# Editing a nanobody against a BolA-like protein

Target, a BolA-like protein from Mesangiospermae: MGVTKEQVESSLNSKLNPSHLEVTDISGGCGSSFAVEIVSEQFEGKKLLERHRMVNAALEEEMKEIHALSVKKAVTPEQWKKQQESNQSNPAA

Starting nanobody, numbered sequentially rather than by an antibody scheme: QVQLVEYGGGSVQAGGYLRLSCVASGSTSSIDLMGWYRQAPGKERELVASILSHGSTLYADSVKGRFTISRDNAKNTVYLQMNSLKPEDTAVYYCAAAGSGTTSLDYWGQGTQVTVSS

The predicted pose of the binder on its target:
Amino acid sequence: MGVTKEQVESSLNSKLNPSHLEVTDISGGCGSSFAVEIVSEQFEGKKLLERHRMVNAALEEEMKEIHALSVKKAVTPEQWKKQQESNQSNPAA
Amino acid sequence: QVQLVEYGGGSVQAGGYLRLSCVASGSTSSIDLMGWYRQAPGKERELVASILSHGSTLYADSVKGRFTISRDNAKNTVYLQMNSLKPEDTAVYYCAAAGSGTTSLDYWGQGTQVTVSS
């Protein structure tokens, strides 16, 4: 028995205060593998590697029970807005 | 000290695949993060993928869905499976590593060339 999607969401909301958060159980509902897209002002000034560590630190307790975590996106609100504008203008690169 | 050596680079046609490996030797018990970076001619070095010792992964947007990073902690080896290769993936690929609690990449390999022809 793994961790619930809601537990992962709760920890990320509490620790990183995201403006957008999407958590997907990619283990078919078993709670052992998750994918995360997260938008947070706390990523401002942080390179992608540090953001990877920040997300994992926020989920330190959950990672004891989770088999795999995929950080699909970790961006600032400004980066998220620019990505949305680019998708409207150039949906394929 | 830690030494990193990359293997598996080469030339392929677009749509092809390559599998890179990076073997770490030396004082490897302090390493918790390994990753792949790449540098194309005239461009800055960029992160491609990173993996922590407990299996957490992160990918650059440009490679998501095509590249897979994996790790064999017993062999101190990290892999990058590169599928659906595009000419824009052409670059020198570097293995890099960092110890726990740091975002500084203390160790770098010499790099391996990947060339994707259209």

All structures were computer models, and all effects on binding were predicted from them rather than measured.

## L58F

The modelled interface deteriorated with L58F in CDR2. Leucine had rested against target L48, H52 and V71, whereas the phenylalanine candidate could not be placed reliably. That largely nonpolar patch may have been too tight for a rigid ring.

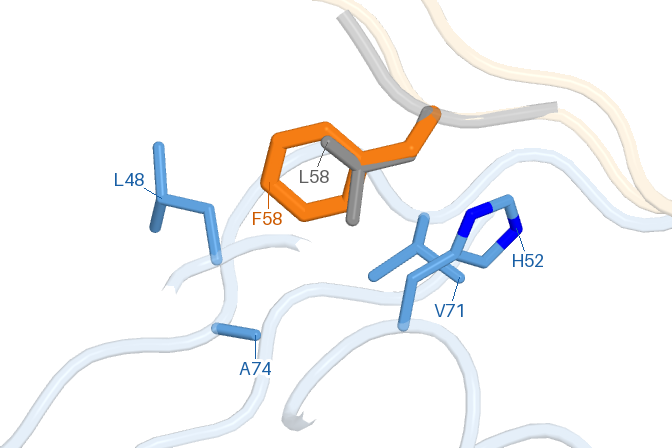
L58F beside target L48, H52, V71 and A74, with the old side chain gray, the new one orange and target residues blue. Only one of the repeated predictions is pictured each time, with dashes for its possible hydrogen bonds; only those that persist from model to model count as bonds in the text.

## L52F

L52F, also in CDR2, brought a predicted gain and became the incumbent. Leucine had touched only target N56, but phenylalanine reached H52 and R53 as well. Broader coverage of this helix probably outweighed the loss of a backbone hydrogen bond from binder G99 to target R53.

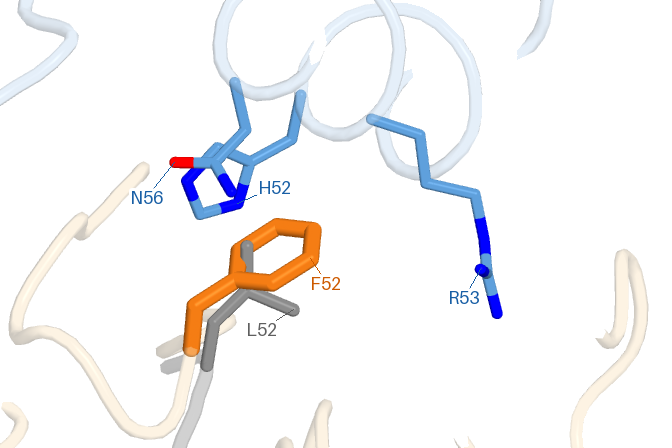
L52F with target H52, R53 and N56.

## S50H

The CDR2 edit S50H was predicted to bind far worse. Serine had hydrogen-bonded to target H52, and with histidine no dependable binding mode emerged. Histidine can form hydrogen bonds too, but its ring probably needed more room than the site offered.

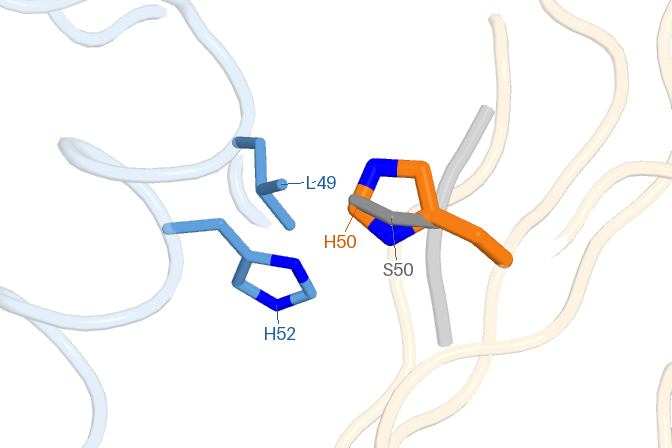
S50H with target L49 and H52.

## T103A

In CDR3, T103A left predicted binding essentially unchanged and was not kept. Threonine and alanine both merely grazed target R53, suggesting that the hydroxyl contributed little.

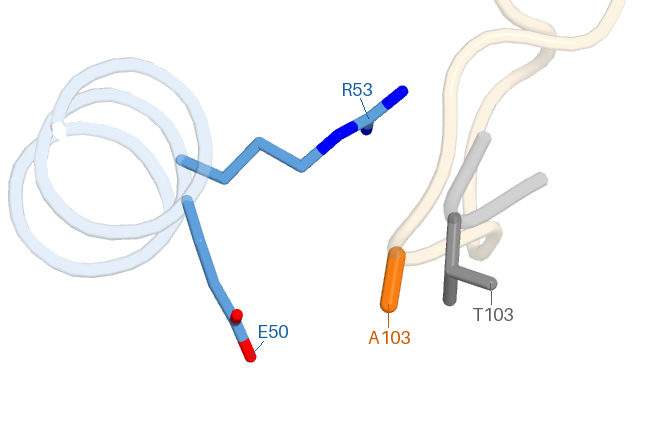
T103A near target E50 and R53.

## S50T

S50T caused a large predicted loss. Threonine retained a hydroxyl like the one serine had offered target H52, yet the candidate's placement was uncertain. Even an added methyl group may have crowded the site or turned the hydroxyl away.

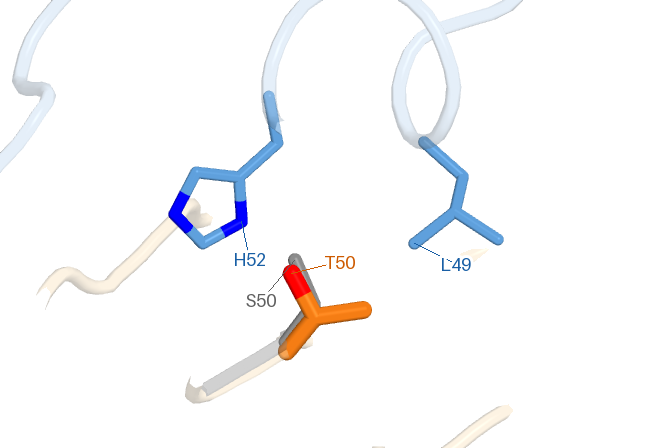
S50T laid onto the earlier design's pose, with target L49 and H52.

## S56Y

With S56Y in CDR2, the modelled interface deteriorated sharply. The binder's serine had hydrogen-bonded to target H52 and N56 while nestling against L69. Tyrosine, which gave no trustworthy pose, carries its hydroxyl much farther from the backbone and probably could not reproduce that compact arrangement.

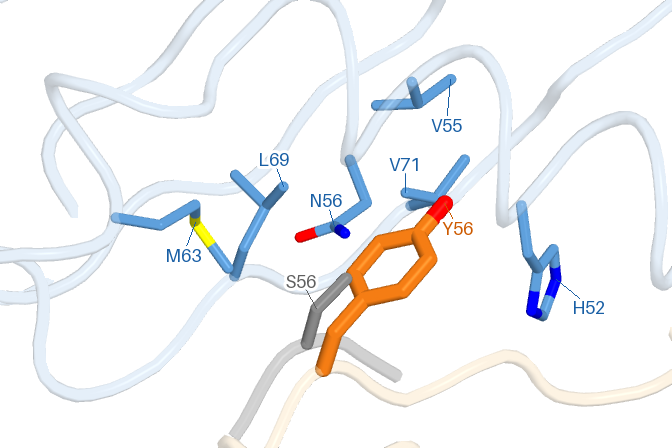
S56Y among target H52, V55, N56, M63, L69 and V71.

## T102R

The CDR3 candidate T102R underperformed in silico. The backbone of binder T102 had hydrogen-bonded to target R53, and after the edit the complex could not be modelled with confidence. Repulsion between the arginines was one plausible cause, and a change in loop shape another.

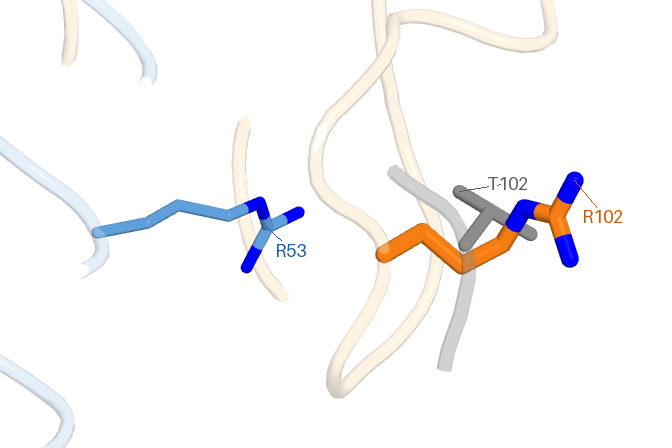
T102R with target R53.

## T57Y

T57Y in CDR2 was predicted to boost binding greatly, and it joined L52F in the incumbent. Both residues made backbone-to-backbone hydrogen bonds with L69 and V71 on a target strand. Tyrosine gave up threonine's additional bond to the L69 backbone but lay against target L69 and S70. The ring likely reinforced the strand pairing by burying more surface.

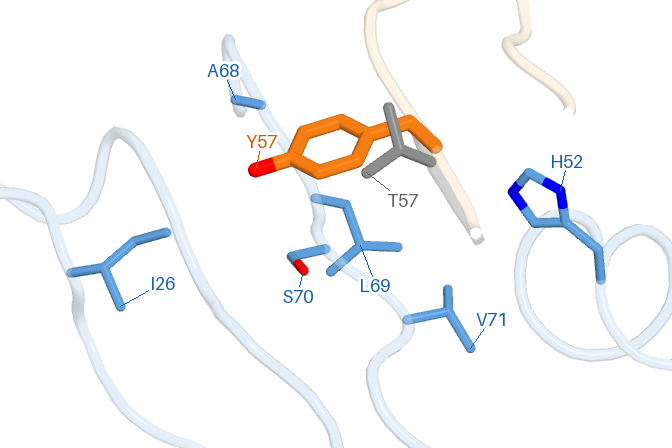
T57Y with target residues including A68, L69, S70 and V71.

## G101P

The modelled interface improved with G101P in CDR3, and the edit was carried forward. Glycine had made no lasting target contact, while the proline backbone hydrogen-bonded to target R53. Proline restricts backbone motion, so it may have held its carbonyl in position to accept that bond.

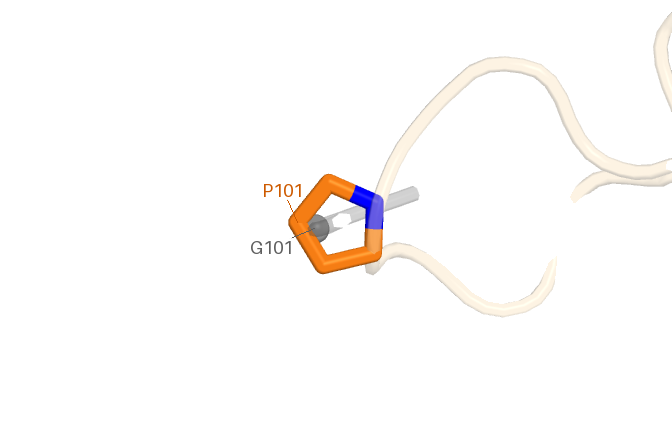
G101P, with no target residue close enough to be drawn.

## L105I

L105I in CDR3 was predicted to diminish binding. Either isomer touched target L49, but target R53 lost its bond to the binder's P101 backbone and gained a salt bridge with binder D32. Branching closer to the backbone may have shifted the loop, and the salt bridge apparently did not compensate.

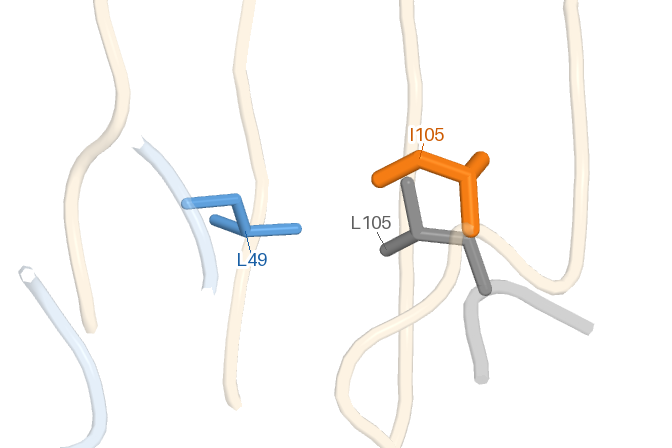
L105I with target L49.

## L33F

A large predicted loss followed L33F in CDR1. Leucine had leaned on both target L49 and R53, while phenylalanine kept only L49. The ring seemed a poorer fit between those helix residues, even though the backbone of binder S100 picked up a hydrogen bond to target R53.

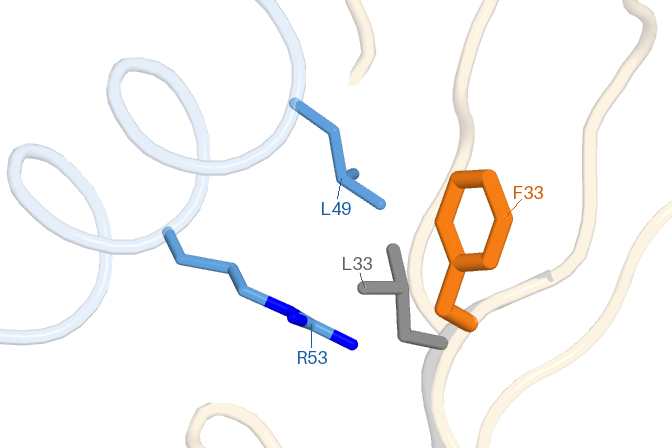
L33F with target L49 and R53.

## S50F

S50F underperformed the incumbent by a wide margin in silico. It removed the hydroxyl that had bonded to target H52 and left the binding geometry unresolved. Together with the histidine and threonine results, this pointed to a site with little room beyond serine.

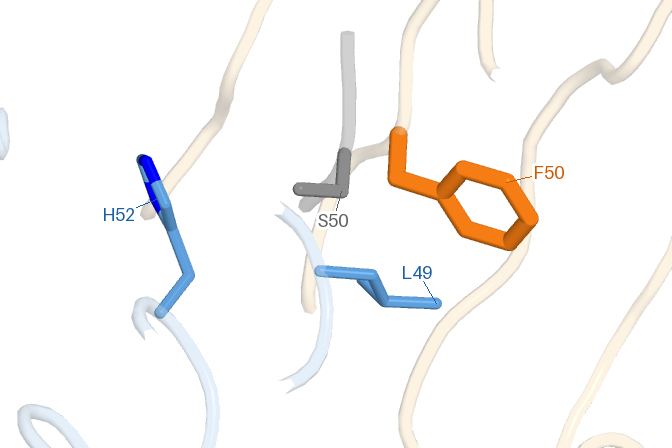
S50F with target L49 and H52.

## F52Y

F52Y was predicted to bind worse. Tyrosine stayed against target H52 and N56 but lost phenylalanine's contact with R53. The added hydroxyl may have been awkward to accommodate, since a polar group pays a price for leaving water without finding a partner.

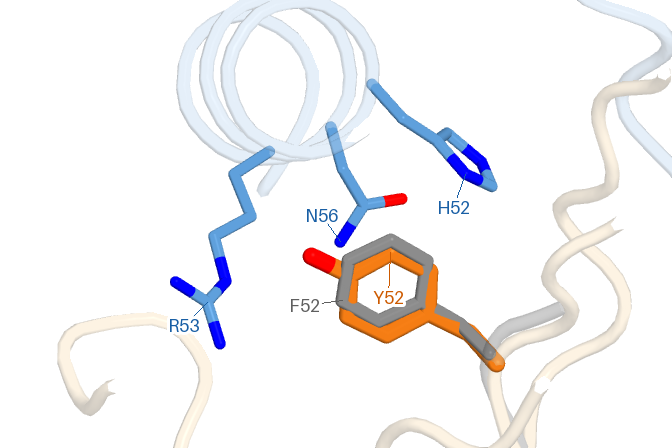
F52Y with target H52, R53 and N56.

## H54N

The CDR2 candidate H54N outperformed the incumbent in silico and replaced it. Histidine and asparagine each hydrogen-bonded to target N56 and touched M63, so the contacts did not explain the gain. The smaller amide may simply have made the same bond with better geometry.

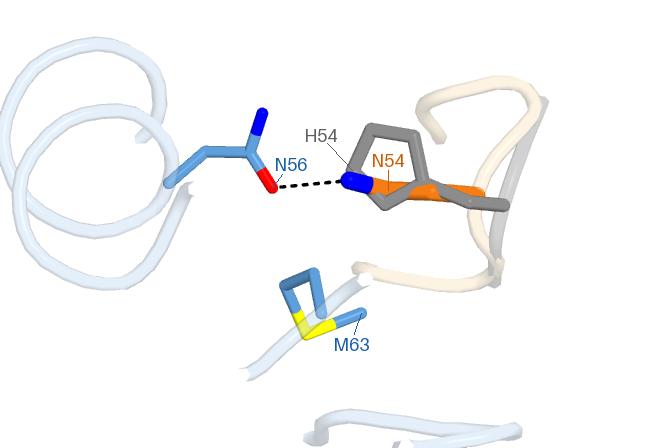
H54N with target N56 and M63.

## S56R

S56R was predicted to diminish binding severely. Serine had been bonded to target H52 and N56 and tucked against L69, whereas the arginine candidate found no convincing placement. As with tyrosine, a large side chain seemed unable to fit this close polar network.

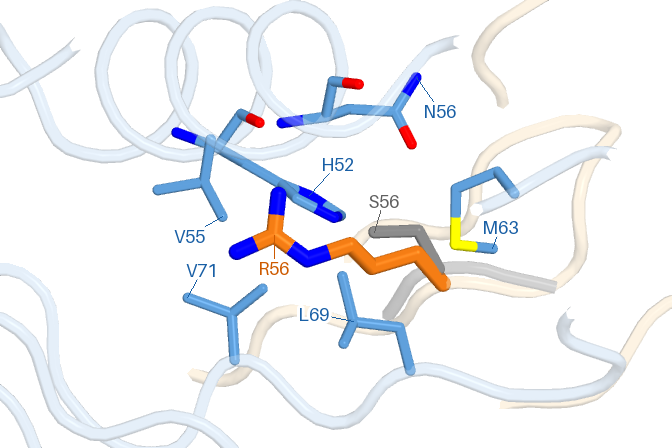
S56R laid onto the earlier design's pose, with target residues including H52, N56 and L69.

## L105G

The modelled interface deteriorated greatly with L105G. Leucine had packed against target L49, and glycine had no persistent contact at all. Alongside the milder isoleucine result, this suggested that both nonpolar bulk and its shape mattered here.

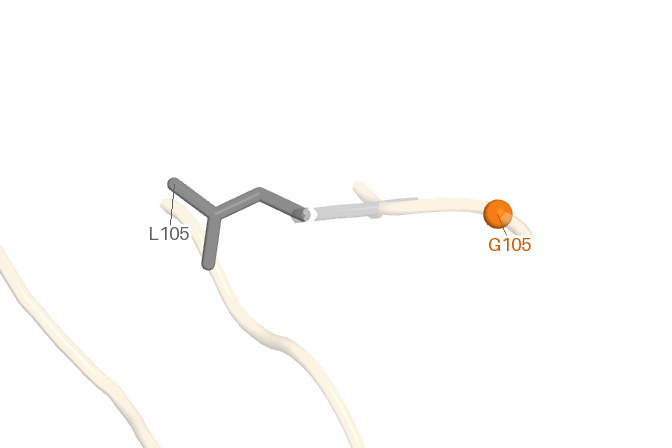
L105G, with the old binder laid onto the new pose and no target residue near enough to draw.

## N54F

N54F produced a large predicted loss. Phenylalanine still touched target M63 but could not hydrogen-bond to target N56. Both histidine and asparagine had made that bond, so it was probably worth more than extra hydrophobic surface.

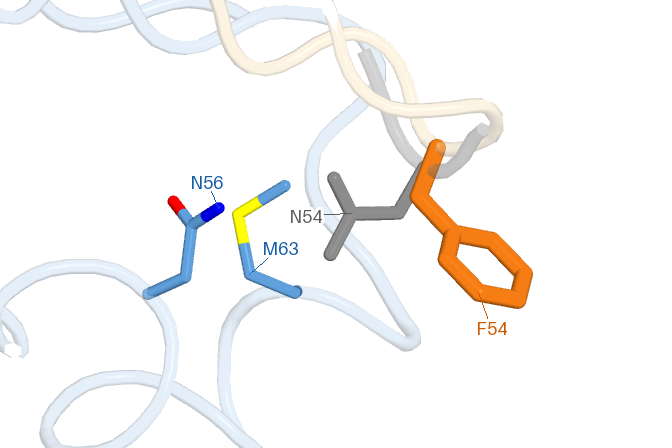
N54F with target N56 and M63.

## I51H

I51H in CDR2 was predicted to bind far worse. Isoleucine had only brushed target H52, yet histidine left the pose in doubt. Direct contacts did not account for this. The isoleucine may instead have supported CDR2 from within the nanobody.

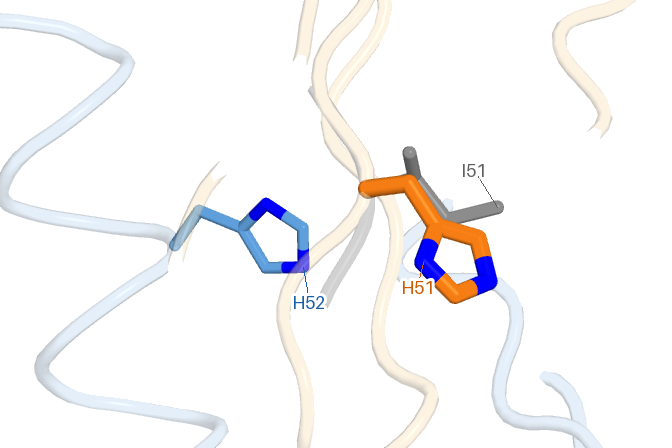
I51H laid onto the earlier design's pose, with target H52.

## F52Y with N54 present

Repeated on the incumbent that now carried N54, F52Y underperformed heavily in silico. This time tyrosine kept phenylalanine's contacts with target H52, R53 and N56, so losing R53 could not explain both results. A cost of partly burying the hydroxyl remained a possible common cause.

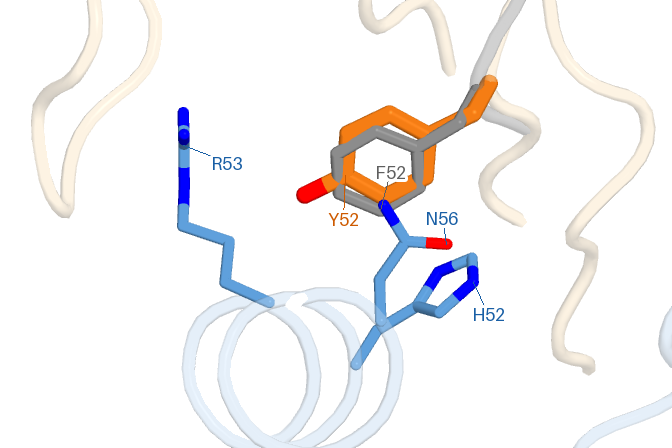
F52Y beside target H52, R53 and N56.

## L52F, H54N, T57Y and G101P together

The best design carried these four edits. It was predicted to bind far better than the starting nanobody, and its interface was modelled with confidence.

Final sequence: QVQLVEYGGGSVQAGGYLRLSCVASGSTSSIDLMGWYRQAPGKERELVASIFSNGSYLYADSVKGRFTISRDNAKNTVYLQMNSLKPEDTAVYYCAAAGSPTTSLDYWGQGTQVTVSS

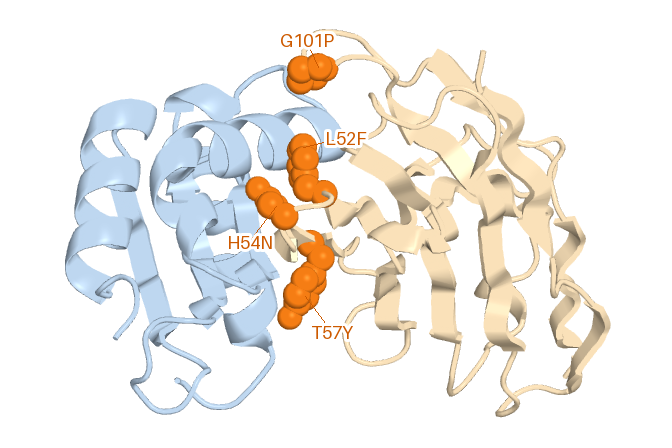
The whole final complex, with the target pale blue, the binder pale orange and the side chains changed by L52F, H54N, T57Y and G101P as orange spheres.

## What the predictions favored

CDR2 carried most of the modelled interface, spanning the target helix around H52 and N56 and the strand from L69 to V71. The predictions favored aromatic rings at two binder positions: phenylalanine at 52, lying across the helix, and tyrosine at 57, adding packing to the backbone pairing with the strand. They favored compact hydrogen-bonding side chains nearby, with binder S50 facing target H52, binder S56 bridging target H52 and N56, and binder N54 bonding to target N56.

Leucine was preferred over the alternatives tried at binder 33, 58 and 105, which together covered target L48, L49 and V71. In CDR3, proline was favored over glycine at 101, possibly for its effect on loop shape, since in the final model the backbone bond to target R53 came from binder T103 instead.

The changes to avoid in the binder, according to the predictions, were enlarging S50 or S56, putting phenylalanine at 33, 54 or 58, adding a hydroxyl to F52, and reshaping or removing the L105 side chain. Histidine at 51 was also disfavored, as was arginine at 102, close to the positively charged target R53.